# A minibinder for ribosomal protein uL13

A methionine, preceded by a glycine at the end of a helix, marks this site on large ribosomal subunit protein uL13. Opposite it lie the helices of a 72-residue minibinder. All structures and binding effects described here are computed, not measured in a laboratory.

Target sequence: MRTYSPKPGDVTRQWHVIDAQDVVLGRLATTAASILRGKHKPIYAPHVDTGDFVIIINADKVHLSGNKRTQKMAYRHSGYPGGLRSVRYDELLDKNPEKAVEKAIKGMLPKNSLGRQMLSKLKVYKGDQHPHGAQQPQPFEITQVAQ

Starting design: DEEREKRIDDDLMDDLYDARDAYDEKVHDAYEDMIRNGGSERAFERQVERYDEQTDERITDIFIEYIRRLNQ

Predicted complex (target, then binder):
Amino acid sequence: MRTYSPKPGDVTRQWHVIDAQDVVLGRLATTAASILRGKHKPIYAPHVDTGDFVIIINADKVHLSGNKRTQKMAYRHSGYPGGLRSVRYDELLDKNPEKAVEKAIKGMLPKNSLGRQMLSKLKVYKGDQHPHGAQQPQPFEITQVAQ
Amino acid sequence: DEEREKRIDDDLMDDLYDARDAYDEKVHDAYEDMIRNGGSERAFERQVERYDEQTDERITDIFIEYIRRLNQ
Repeated sequence: MRTYSPKPGDVTRQWHVIDAQDVVLGRLATTAASILRGKHKPIYAPHVDTGDFVIIINADKVHLSGNKRTQKMAYRHSGYPGGLRSVRYDELLDKNPEKAVEKAIKGMLPKNSLGRQMLSKLKVYKGDQHPHGAQQPQPFEITQVAQ
Repeated sequence: DEEREKRIDDDLMDDLYDARDAYDEKVHDAYEDMIRNGGSERAFERQVERYDEQTDERITDIFIEYIRRLNQ
């Protein structure tokens, strides 16, 4: 198999839809950033934006508390019982969930012009609708879902 | 106030960038270890999956603290 450094004009981009409903924010952020950075492609190169477009829907339904293992580990490490590790979904909605999801993903991208280009391929929506049907986006399933 | 929220936002981004840097460094170190020691690609991929999970948890914890501070 041939590998080489792609030129910007050689990159074919696909569109993915990720449903954030019942997905833990951290998993959502790392998954989306990986797709935006192109790490899922065989032609990945760190100096070229080889990534795809990512549509996030149901951003208002993302979860901040993880599975029991995550909560149990954090409780033991912090050493204080009754720490609030779960944030209710409506609190995230009230604080602009689209911006919260965007910030999480931005934090996983480079801080340079390349990272800004990658971020421009991210489209975040708090409901289950998006206007990108013409792009024929393909569902991308995250396998670890919050309980 | 508006200044307090900006400081909280800045702290959030600093924490997220630190998480990204730690992840990228771990992946880089694991890759170099594979090349230097002749390790298998599958073993490297399993190690990266472990780093992914750690980073997922770290980001979630960072946002829990961020939301807690905003609600004070």

Each design makes one substitution in the binder and is compared with the incumbent, the best design so far. Contact partners belong to the target unless labelled otherwise.

## The nonpolar core and its charged rim

Q: Binder Ile64, on helix 2, packs against the target's Leu64. What does I64R do?

A: It is predicted to be damaging. The arginine only grazes Leu64 and Ser65, so a nonpolar contact seems to be lost with little in return.

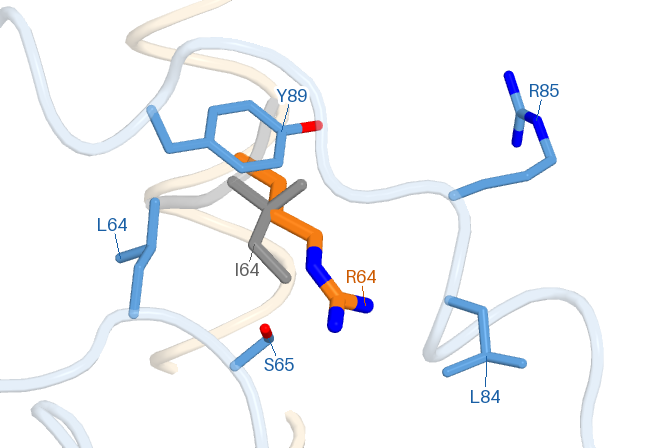
I64R near target Leu64 and Ser65, with the old side chain gray, the new one orange and target residues blue. Throughout, dashed lines are the polar contacts of just the one model drawn; only those that persist from model to model count as bonds in the text.

Q: Binder Leu16, on helix 1, rests on Gly107 and Met108. How does L16V fare?

A: It comes out far behind in the prediction, with no reliable pose. Valine may be too short to reach the surface that the glycine leaves open.

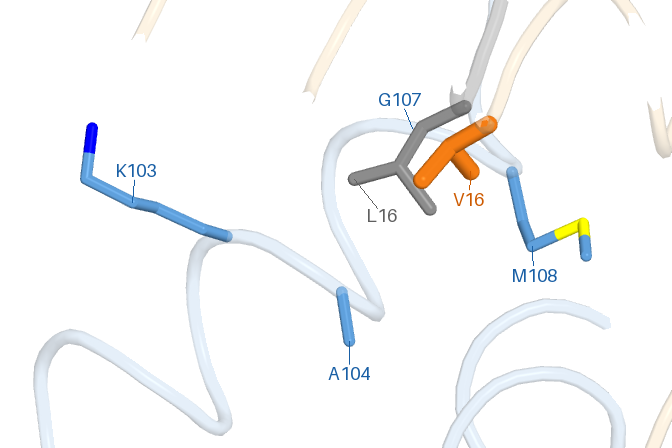
L16V with target Gly107 and Met108.

Q: Binder Arg20, on helix 1, touches Met108 and hydrogen-bonds to the Leu109 backbone. What about R20E?

A: The change is predicted to be severely damaging, and no convincing complex forms. A negative charge may be unwelcome near the backbone carbonyls at the end of a target helix.

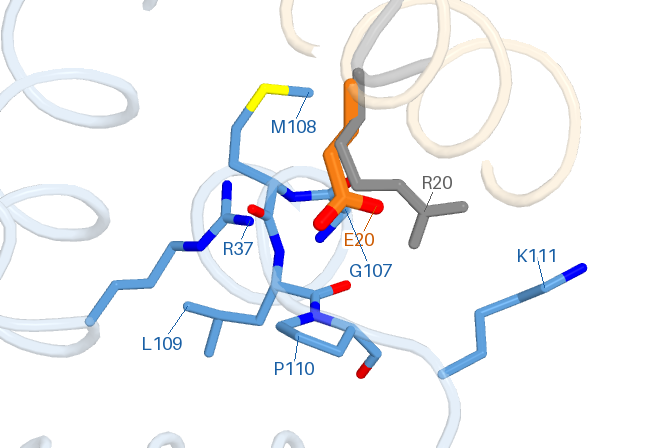
R20E laid onto the earlier pose, with target Met108 and Leu109.

Q: Binder Phe63, on helix 2, packs among Leu25, Ala100, Lys103 and Ala104. What follows from F63L?

A: This design falls far behind in the prediction, its placement uncertain. Leucine probably cannot fill the space the ring occupies.

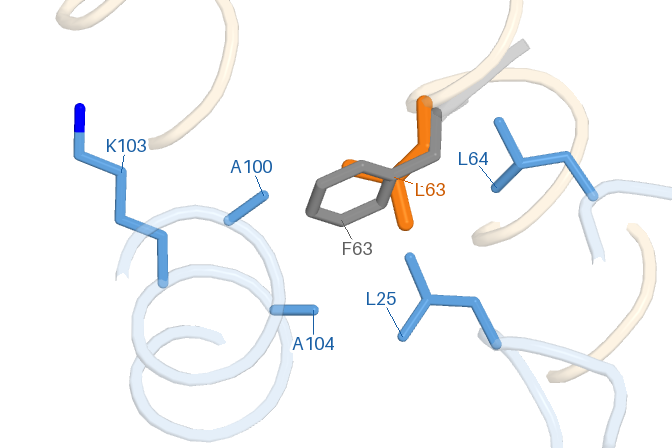
F63L with target Leu25, Ala100, Lys103 and Ala104.

Q: Binder Asp9, on helix 1, forms a salt bridge with Lys103. How does D9R compare?

A: It is predicted to be highly damaging and yields no dependable pose. Attraction to the lysine presumably turns into repulsion.

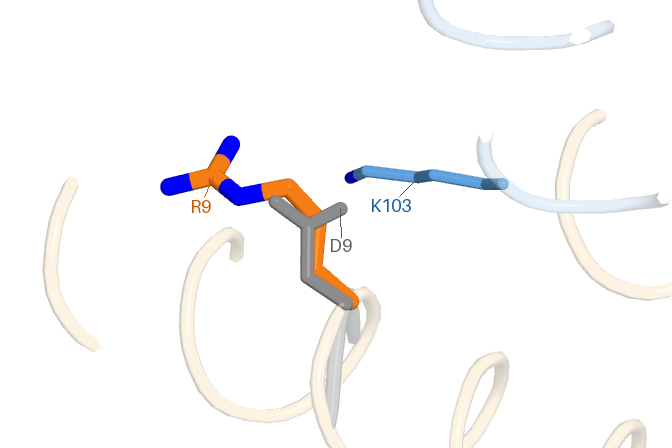
D9R laid onto the earlier pose, with target Lys103.

## Helix 2 opposite the target's Gly26

Q: Binder Asp56 lies against Gly26 and Arg27, with a salt bridge to Arg27 and a hydrogen bond to Thr30. What does D56E do?

A: It comes out ahead in the prediction and becomes the incumbent. Glutamate keeps these contacts and also packs against Thr30, probably thanks to its extra methylene.

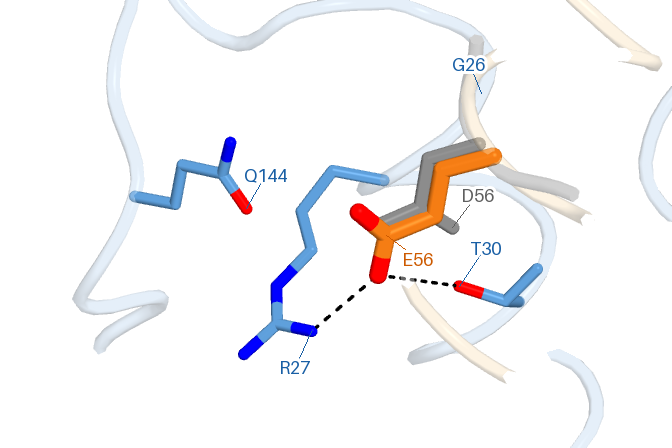
D56E with target Gly26, Arg27 and Thr30.

Q: Binder Thr60 now hydrogen-bonds to the Gly26 and Leu64 backbones and touches Leu64 and Ser65. How does T60D fare?

A: It is predicted to be advantageous and is carried forward. Aspartate keeps only the Gly26 bond, while binder Ile64 gains contact with target Leu64. Gly26 sits at the start of a helix, where exposed backbone NH groups may suit a carboxylate.

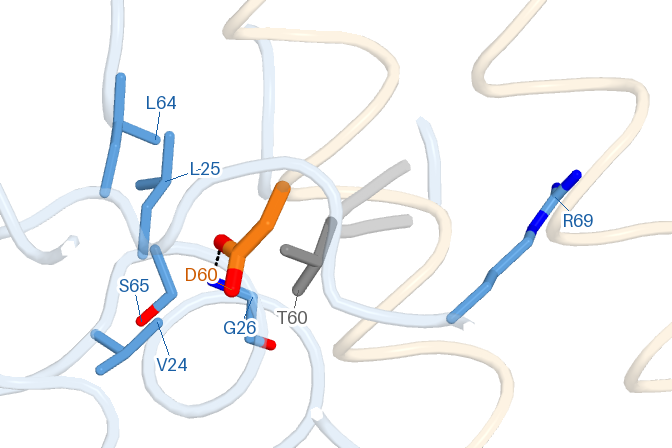
T60D with target Gly26, Leu64 and Ser65.

## The flanks of the core

Q: In this incumbent, binder Tyr66 on helix 2 hydrogen-bonds to Lys103. What about Y66I?

A: It is predicted to be tolerated but is not kept. Isoleucine makes no lasting contact and the pose shifts. Binder Leu12, Phe63 and Asn71 lose contacts with Lys103, Ala100 and Leu92 respectively, while binder Arg20 gains packing against Leu109. The tyrosine's bond appears dispensable.

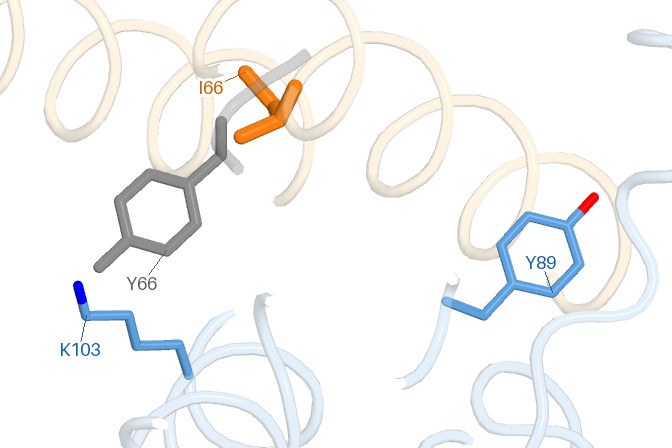
Y66I with target Tyr89 and Lys103.

Q: Binder Met13, on helix 1, lies along Lys103 and Lys106. What does M13L do?

A: It comes out behind in the prediction. Leucine merely brushes both lysines, suggesting that methionine's longer, flexible chain fits their nonpolar stems better.

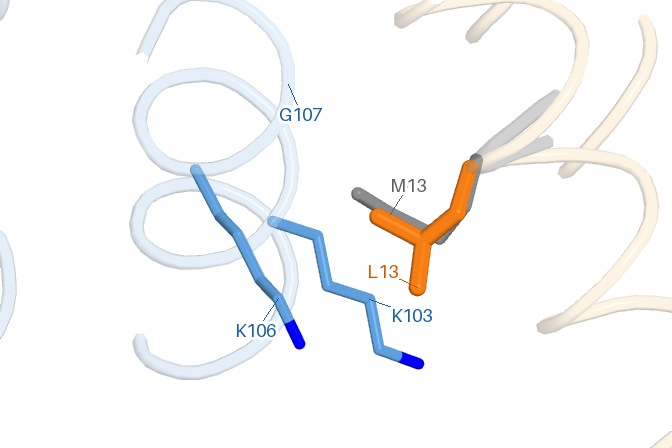
M13L with target Lys103 and Lys106.

Q: Binder Ile67, on helix 2, meets Tyr89, Leu92 and Leu93. How does I67F compare?

A: The prediction is about level, so isoleucine stays. The ring also reaches Leu64, and binder Arg20 picks up packing against Leu109. This patch seems to accept extra bulk without rewarding it.

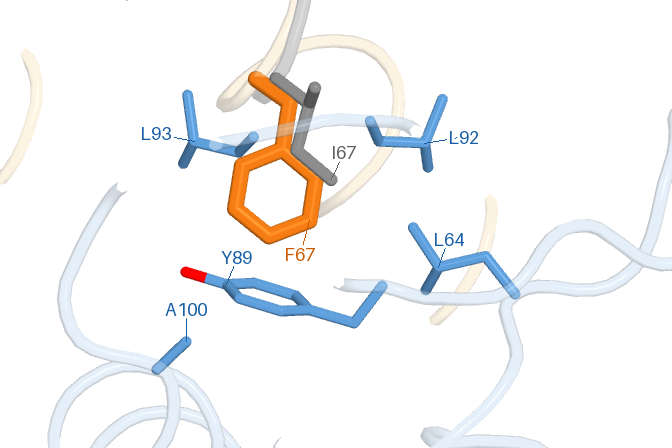
I67F with target Leu64, Tyr89, Leu92 and Leu93.

## Around the target's Gly26, Thr30 and Met108

Q: Binder Asp60 hydrogen-bonds to the Gly26 backbone. What follows from D60S?

A: It is predicted to be damaging. Serine instead bonds to the Leu64 backbone and touches Ser65, while binder Glu56 loses Thr30 and binder Ile67 loses Tyr89. The carboxylate may help position helix 2.

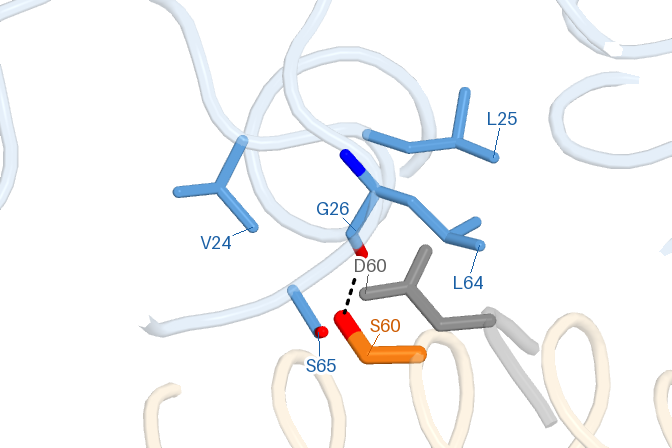
D60S with target Gly26, Leu64 and Ser65.

Q: Binder Arg20 now packs against Met108 and Lys111 and bonds to the Leu109 backbone. How does R20Q fare?

A: It comes out far behind in the prediction. Glutamine retains only Met108, and the pose shifts, parting binder Met13 from Lys103 and binder Glu56 from Thr30. That wider disturbance may matter more than the local loss.

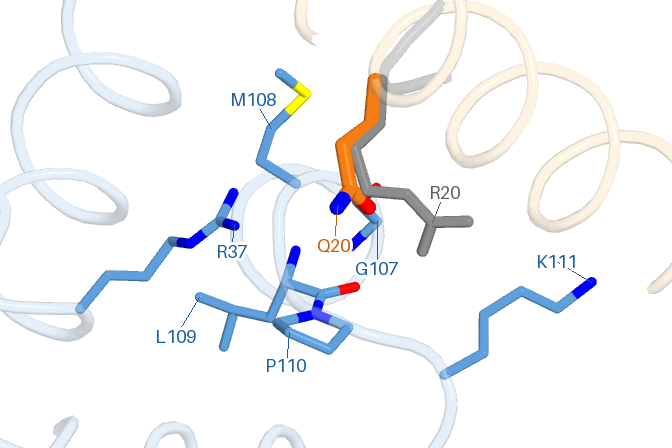
R20Q with target Met108, Leu109 and Lys111.

Q: Binder Ala19, on helix 1, skims Met108. What about A19T?

A: It is predicted to be tolerated, and the incumbent stands. Threonine has no persistent partner, though binder Glu57 gains contact with Lys68. Position 19 looks peripheral.

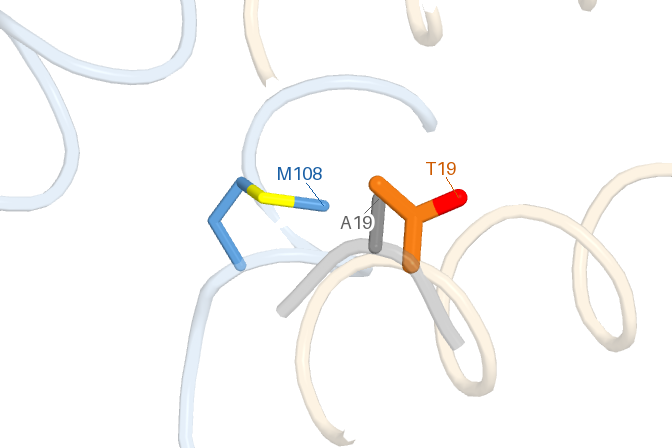
A19T with target Met108.

Q: Binder Asp52, on helix 2, has no consistent target contact. What does D52R do?

A: This substitution is predicted to be advantageous, giving a new incumbent. Arginine hydrogen-bonds to Thr30 and Thr31 and packs against Thr30. Its length probably spans a gap that aspartate cannot.

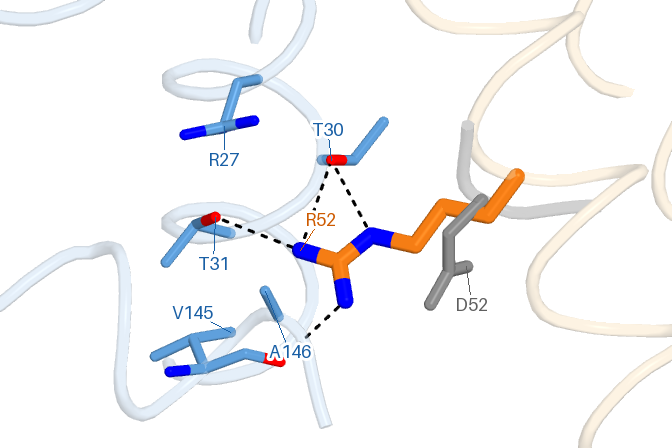
D52R with target Thr30 and Thr31.

## The target's loops and their surroundings

Q: Binder Asp61, on helix 2, lightly touches Ser65, Gly66 and Asn67. How does D61N compare?

A: It makes little difference in the prediction and is not adopted. Asparagine bonds to the Asn67 backbone, but binder Leu16 loses Met108, perhaps offsetting the gain.

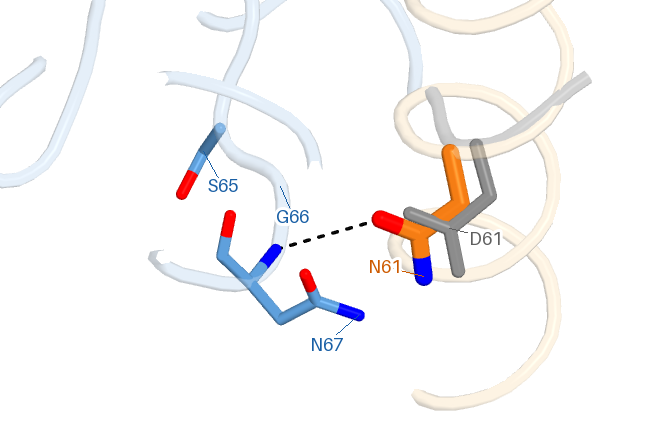
D61N with target Ser65, Gly66 and Asn67.

Q: Binder Ile64 now packs against Leu64, Gly66 and Thr70. What does I64R do in this setting?

A: Here it is predicted to be tolerated, though isoleucine is retained. Arginine packs against Leu64, Gly66 and Asn67 and bonds to the Ser65 backbone. This closer fit may explain why the earlier penalty disappears.

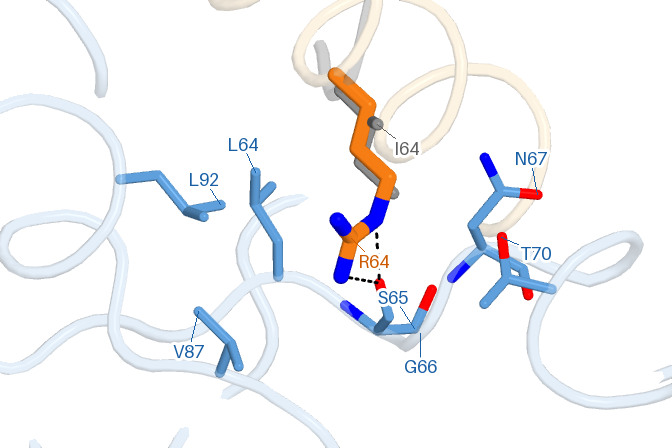
I64R with target Leu64, Ser65, Gly66 and Asn67.

Q: Binder Asp60 still bonds to the Gly26 backbone. What about D60A?

A: It comes out behind in the prediction. Alanine touches only Ser65. Binder Ile64 gains Met73, but binder Glu56 loses Thr30 and binder Asn71 loses its bond to Leu92. As with serine, removing the carboxylate seems to unsettle helix 2.

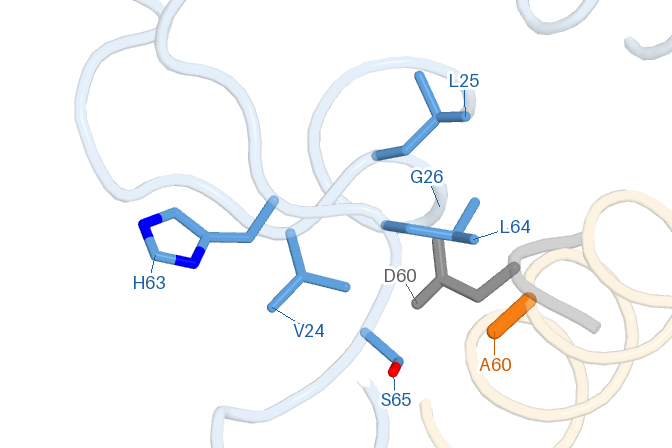
D60A with target Gly26 and Ser65.

Q: Binder Arg20 still contacts Met108, Lys111 and the Leu109 backbone. How does R20S fare?

A: It is predicted to be tolerated, but arginine stays. Serine touches only Met108, so the backbone bond appears unnecessary in this incumbent. Its own contacts do not explain why it does better than glutamine, which was tried before D52R.

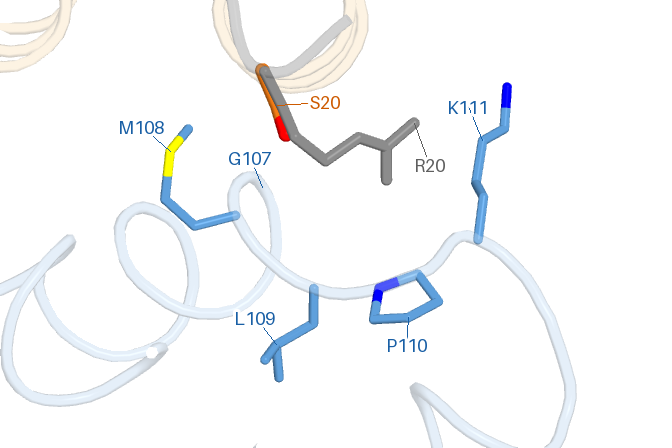
R20S with target Met108, Leu109 and Lys111.

Q: With binder Arg20 making those same contacts, what does R20W do?

A: The change is predicted to be damaging. Tryptophan packs against Arg37 and Met108, while binder Leu16 loses Met108. The bulky ring may crowd out its neighbor.

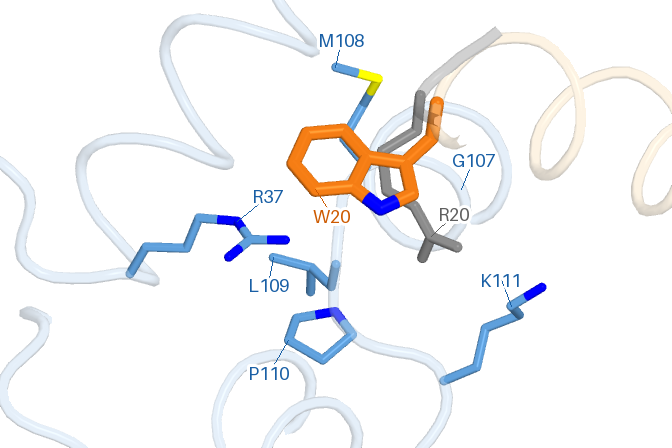
R20W with target Arg37 and Met108.

## The whole interface

The best design carries D52R/D56E/T60D. It comes out far ahead of the start in the prediction, with a confidently modelled interface.

Final design: DEEREKRIDDDLMDDLYDARDAYDEKVHDAYEDMIRNGGSERAFERQVERYREQTEERIDDIFIEYIRRLNQ

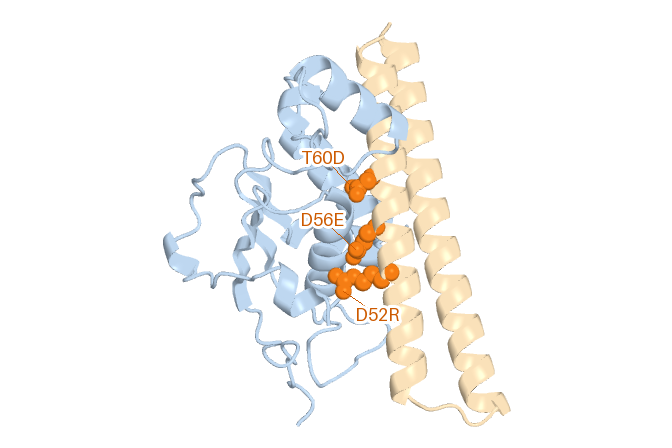
The final complex, target pale blue and binder pale orange, with side chains that differ from the start as orange spheres.

The predictions favor a well-filled core: binder Leu16 against Gly107 and Met108, binder Phe63 against Leu25, Ala100 and Ala104, and binder Met13 along Lys103 and Lys106. They also favor an acid at binder position 9, facing Lys103.

On helix 2, the preferred polar side chains are a long arginine at 52 for Thr30 and Thr31, glutamate at 56 beside Arg27 and Thr30, and aspartate at 60 for the Gly26 backbone. Binder positions 19, 61, 66 and 67 allow some variation, and 64 does so depending on context. Position 20 takes arginine or, in the final background, serine.

The predictions argue against shortening the side chains at binder positions 13, 16 and 63, reversing the charge at 9, removing the carboxylate at 60, and placing glutamate, glutamine or tryptophan at 20.